A methionine, with its long, flexible, nonpolar side chain, sits at the heart of this site on the bacterial transcriptional repressor NrdR. Around it lie other hydrophobic residues, mixed with charged and polar ones.

Target sequence: MKCPYCRAETTDVYNSRPTKFGTQIWRRRRCLSCHESFTTYEAADLGFMKVMKKSGKRERYSRAKLFSGIYGAFLEISGKQNVVDAVTDTVESRILDTKKEEIHTDQIAQIVLATLKHYNMAAFMRYLANQADVVNEAQLRRELKKY

Starting minibinder, 94 residues long: DDDDDADARAFLRRLAERGADFSLAAFQAFKRDPSNYREFLRELKSASRNSPELRDFLEAAEKLAERLRRNNGLSLSTLFRIVLIFFEEYLEQQ

That methionine is target M125. The binder meets the site with helices 4 and 5: its F57, L64 and F86 all rest against M125, while its L68 and N72 reach the target loop carrying V134 and V135. All structures and outcomes here are computed, not measured, and real binding may differ. Each mutant is compared with its parent, the best design up to that point.

## Mutant 1: F57I+K63F

The predicted effect of F57I+K63F on binding is favorable. Binder K63 places a positive charge near target R126, whereas F63 is neutral and lies against target A129. The smaller binder I57 keeps target M125 but lets go of M121. Relief of charge repulsion is a plausible explanation, although the two substitutions cannot be judged separately. Both are carried forward.

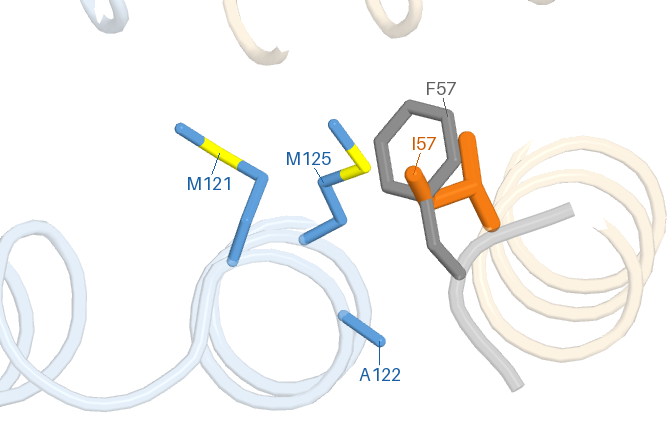
F57I beside target M121, A122 and M125, with the old side chain gray, the new one orange and target residues blue. Here and below, any dashes link polar atoms that lie close in one sampled model; the discussion ignores those that don't recur across predictions.

## Mutant 2: E59L+Y90I

Under E59L+Y90I, predicted affinity holds steady. Binder position 59 only grazes target R126, whether as glutamate or leucine, and binder I90 meets target M121 as the tyrosine does. Little changes at the interface, and the parent stays.

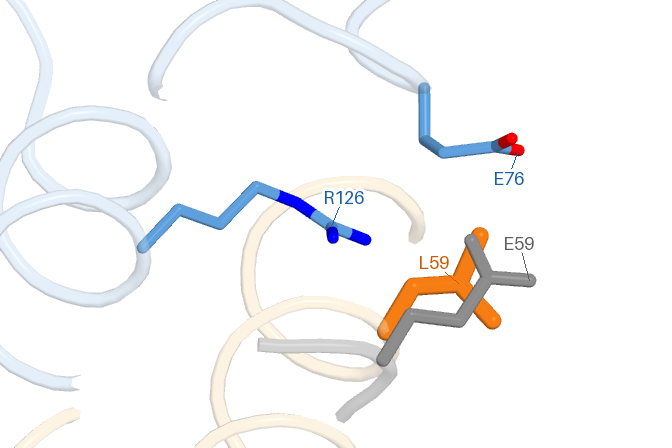
E59L with target E76 and R126.

## Mutant 3: R67K+S77A+Q93N

Compared with the parent, R67K+S77A+Q93N produces tighter modelled binding. Binder K67 retains the arginine's hydrogen bond to the backbone of target A129 and adds one to N130, while binder I57 picks up target A122. Binder position 77 makes no lasting contact, and 93 stays marginal. The added hydrogen bond may explain the gain, but it is not tested alone. This mutant becomes the parent.

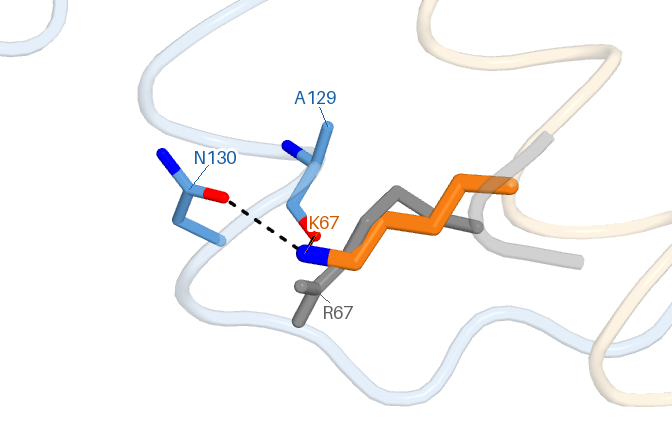
R67K with target A129 and N130.

## Mutant 4: V83A+I85V

Computed affinity following V83A+I85V turns out lower. Binder I85 lies against target E137 and R141; the shorter valine merely brushes L144. Binder I57 also loses target M125, and binder L68 loses target V134. Binder position 83 has no persistent target contact, so any cost there is presumably indirect. Neither substitution is kept.

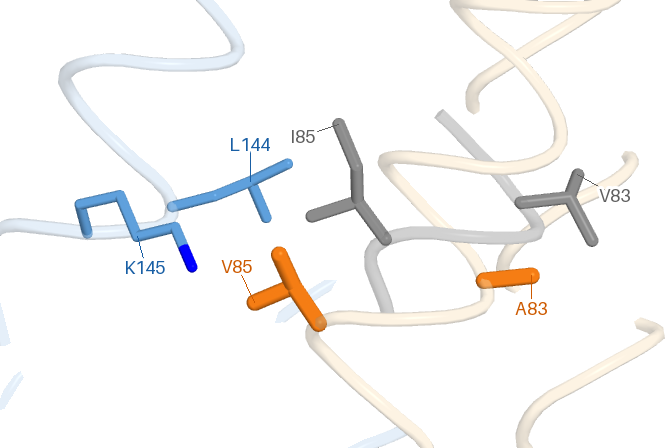
I85V and V83A with target L144 and K145, the old binder laid onto the new pose.

## Mutant 5: D56E+N72R+L74I

The expected effect of D56E+N72R+L74I on binding is unfavorable. Binder N72 rests on target V135, but R72 finds no stable partner. Binder position 56 trades target I77 for L75, and binder position 74 remains peripheral. A weaker hold on the V135 loop may outweigh the contacts gained elsewhere, such as binder F63 with target N130. The parent stands.

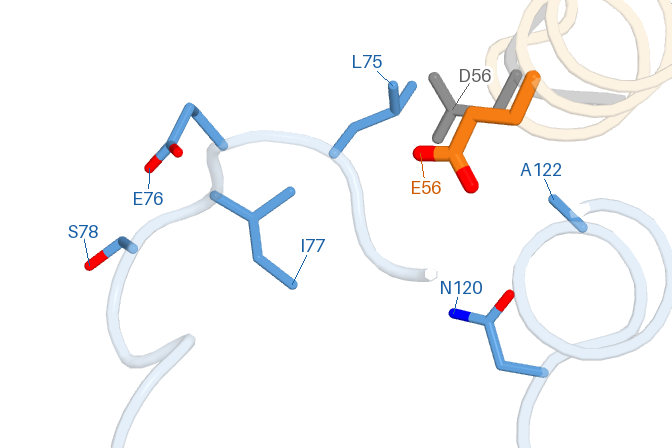
D56E with target L75, E76, I77 and S78.

## Mutant 6: L68D+L74V+Y90I

Under L68D+L74V+Y90I, predicted affinity goes down sharply. The mutant cannot be placed reliably on the target, so we reason from the parent, where binder L68 touches target V134. Aspartate would put a charge against that nonpolar side chain, at a cost in lost hydration. With Y90I tolerated in mutant 2 and binder L74 peripheral, L68D is the likeliest cause. All three are discarded.

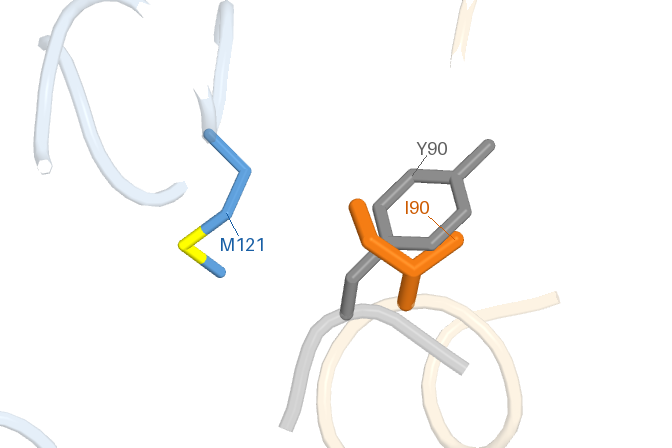
Y90I with target M121.

## Mutant 7: F87N+N93K

Relative to the parent, F87N+N93K produces much looser modelled binding. Again, no trustworthy arrangement of the complex emerges, and the parent's contacts do little to explain why: binder F87 has no regular target partner, and binder N93 only skims target K117. Losing the phenylalanine might destabilize the binder's own fold, or the new lysine might repel K117. The parent is retained.

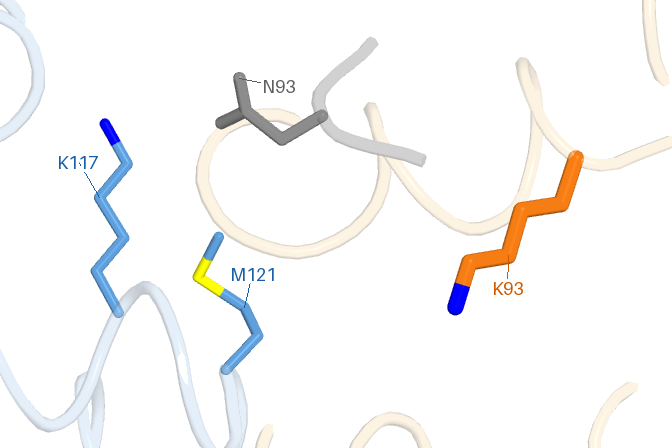
N93K with target K117 and M121, the mutant laid onto the parent's pose.

## Mutant 8: L64V+F86K+N93T

Expected affinity following L64V+F86K+N93T comes out lower. Binder F86 nestles among target F124, M125, L128, L140 and L144. Lysine gives up most of that cluster and brings its charge near target K117, although it reaches M121 and hydrogen-bonds to the backbone of L144. The salt bridge from binder E89 to target K117 also disappears. Binder V64 keeps target A129, and binder T93 loses only a faint contact, so charge in a hydrophobic patch seems the main problem. Nothing is carried forward.

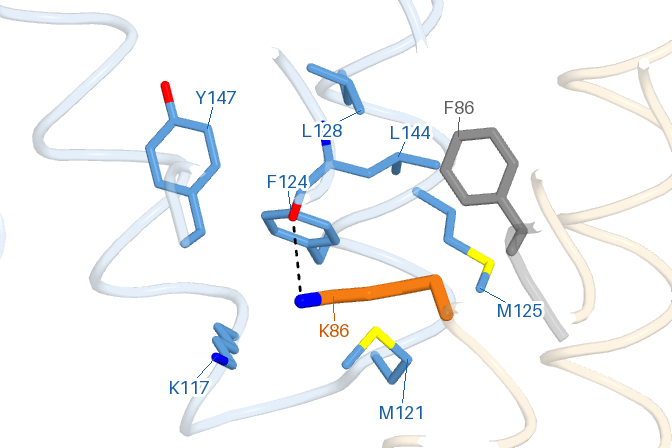
F86K with target K117, M121, F124, M125, L128 and L144.

## Mutant 9: L68A+N72H+F86L

The computed effect of L68A+N72H+F86L on binding is favorable. Binder H72 keeps target V135 and adds packing and a hydrogen bond with D133. Binder A68 still reaches target V134, and binder L86 retains target M125, L140 and L144. Binder L64 now meets target L128 and V134, perhaps because smaller nonpolar side chains let the helices settle differently. The credit belongs to the set, which enters the parent.

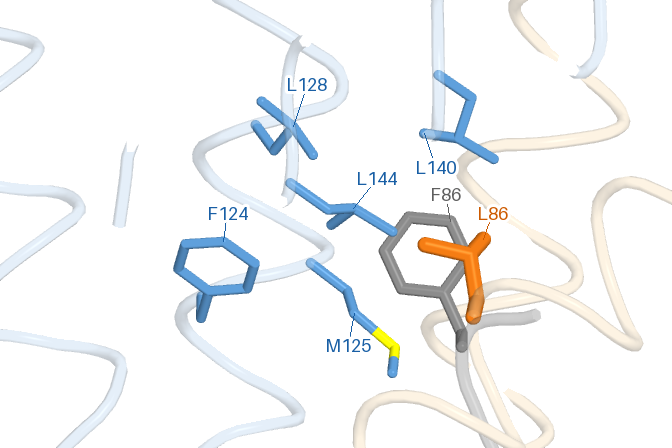
F86L with target F124, M125, L128, L140 and L144.

## Mutant 10: I85T+E89F

Under I85T+E89F, modelled affinity goes up. Binder F89 gives up the glutamate's salt bridge with target K117, but still lies against K117 and L144 and extends to M121 and F124. Binder T85 keeps target L140 and R141 and adds a hydrogen bond to R141. Nearby, binder E88 forms a salt bridge with target R141, and binder N93 hydrogen-bonds to target K117. A salt bridge appears expendable when more nonpolar surface is covered and the charge finds another partner. Both substitutions are kept.

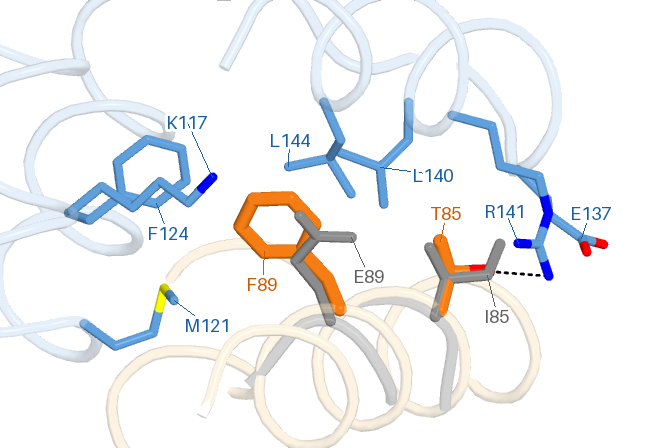
I85T and E89F with target K117, M121, F124, L140, R141 and L144.

## Mutant 11: F63R+T85I

Set against the parent, F63R+T85I produces looser predicted binding. Binder F63 lies on target R126 and A129; arginine loses that packing and, like the original lysine, puts a positive charge near R126. Binder I85 has no hydroxyl to bond with target R141, and the hydrogen bond from binder K67 to target N130 also goes. Either substitution could contribute, and neither is adopted.

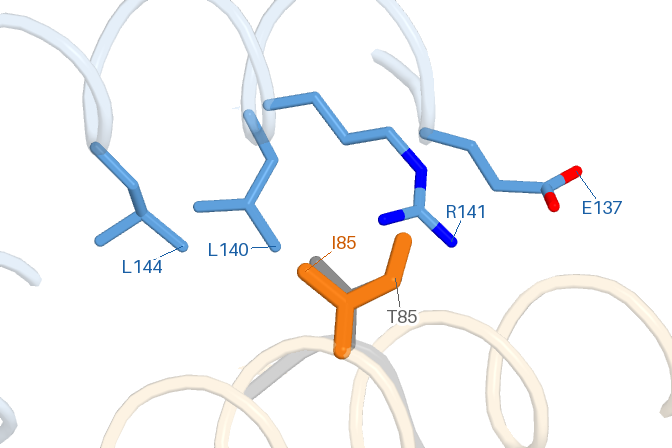
T85I with target E137, L140, R141 and L144.

## Mutant 12: N71R+R81H

Computed affinity following N71R+R81H is essentially unchanged. Binder R71 turns a glancing contact with target D133 into a salt bridge, while binder H81 rests on target E137 as the arginine does. Exposed salt bridges often add little because water competes for both charges, which may apply here. The parent stays.

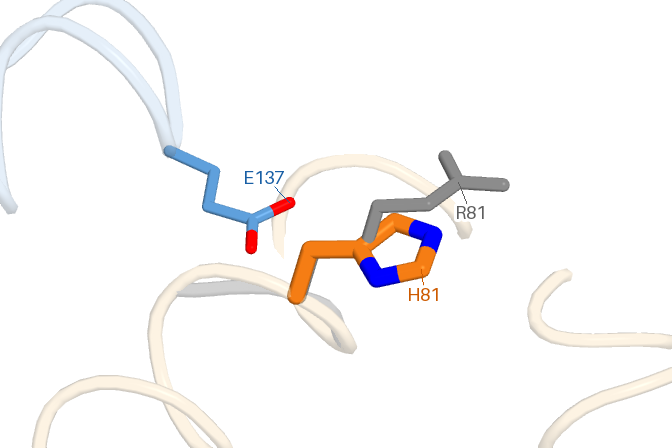
R81H with target E137.

## Mutant 13: A29G+Y90W

The predicted effect of A29G+Y90W on binding is about neutral. Binder position 29, in helix 2, does not engage the target, and the larger ring of binder W90 finds the same partner as tyrosine, target M121. Binder I82 exchanges target V134 for N136. Neither substitution is retained.

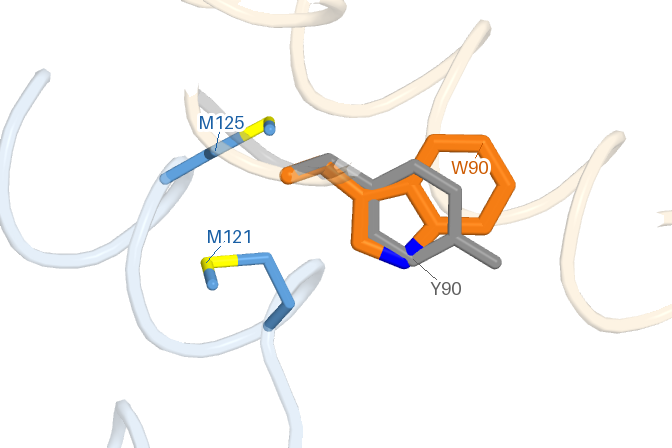
Y90W with target M121 and M125.

## Mutant 14: R81H+V83A+Y90W

Under R81H+V83A+Y90W, expected affinity goes down. The contacts do not explain this, since binder H81 and W90 keep target E137 and M121, respectively. Both substitutions appear in neutral mutants, whereas V83A also appears in the unfavorable mutant 4. One inference is that binder V83 supports helix 5 from within the fold. The parent is unchanged.

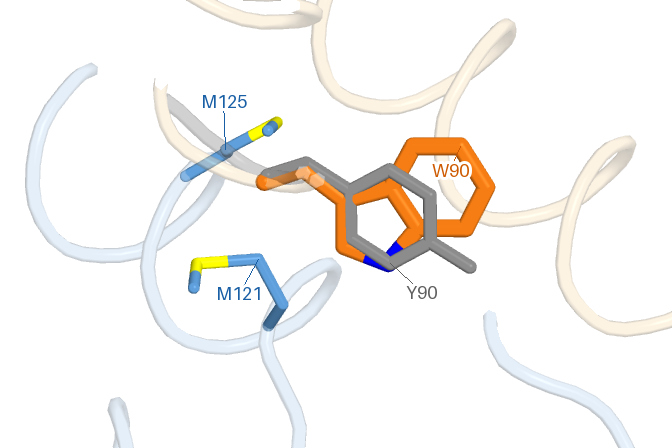
Y90W in this mutant, with target M121 and M125.

## Mutant 15: I57V+T85E+F89K

Compared with the parent, I57V+T85E+F89K gives looser computed binding. Binder V57 keeps its partners, but binder E85 leaves target L140 and R141 for L144, and binder K89 abandons the patch around target F124 for Y147. The whole binder shifts, and its L64 and A68 lose target V134. The new charges probably suit this largely nonpolar surface poorly; even with target R141 available, the glutamate forms no salt bridge. The mutant is dropped.

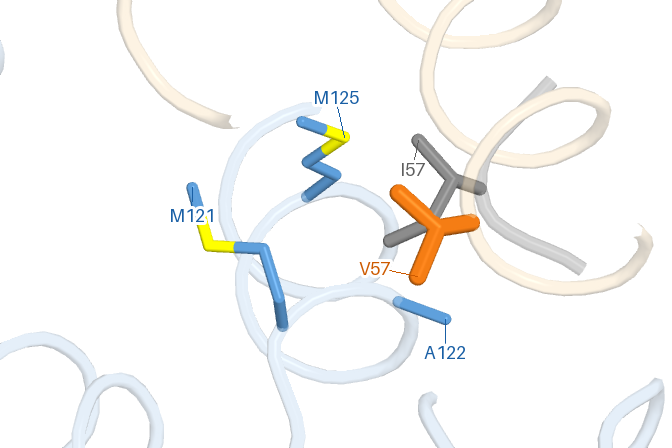
I57V with target M121, A122 and M125.

## Mutant 16: D56E+H72I+R81Q

Predicted affinity following D56E+H72I+R81Q turns out lower. Binder I72 cannot make the histidine's hydrogen bond to target D133 and only brushes V134 and V135. Binder Q81 keeps target E137, and binder E56 gains a salt bridge with target K80. Losing the loop contact is a plausible cause, as in mutant 5, but both mutants also carry D56E, so the effects remain entangled. The parent stands.

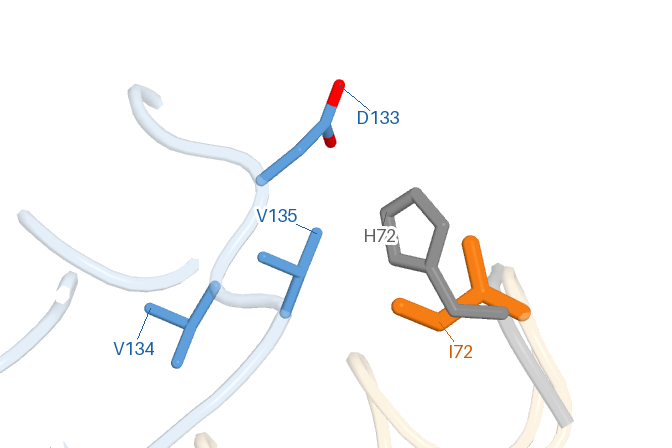
H72I with target D133, V134 and V135.

## What the target wants

The best design overall is mutant 10, which accumulates F57I+K63F+R67K+L68A+N72H+S77A+I85T+F86L+E89F+Q93N. It is predicted to bind far better than the start, with a confidently modelled interface.

Final sequence: DDDDDADARAFLRRLAERGADFSLAAFQAFKRDPSNYREFLRELKSASRNSPELRDILEAAEFLAEKARRNHGLSLATLFRIVLTLFEFYLENQ

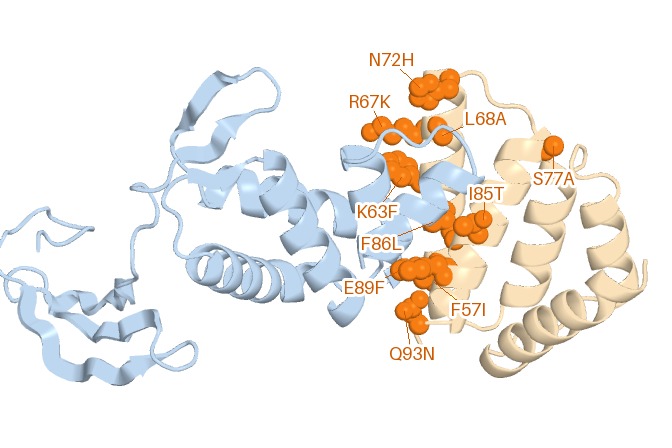
The final complex, with the target pale blue, the binder pale orange and side chains that differ from the start as orange spheres.

The predictions favor a nonpolar face across binder helices 4 and 5. Binder I57, A60, F63 and L64 cover the target helix from M121 to A129, binder A68 and I82 meet target V134, and binder L86 and F89 occupy the patch formed by target M121, F124, M125, L140 and L144. Greater bulk is not always needed: alanine serves at binder position 68, leucine serves at 86, and tryptophan shows no advantage at 90.

Around that face, they favor polar partners: binder K67 for target N130, binder H72 for target D133, binder T85 and E88 for target R141, and binder N93 for target K117.

They disfavor positive charge at binder position 63, charged replacements at 68, 85, 86 and 89, and side chains at 72 that release the target loop. Binder V83 and F87 seem worth preserving despite their lack of steady target contact. Because every mutant combines substitutions, each of these preferences remains an inference.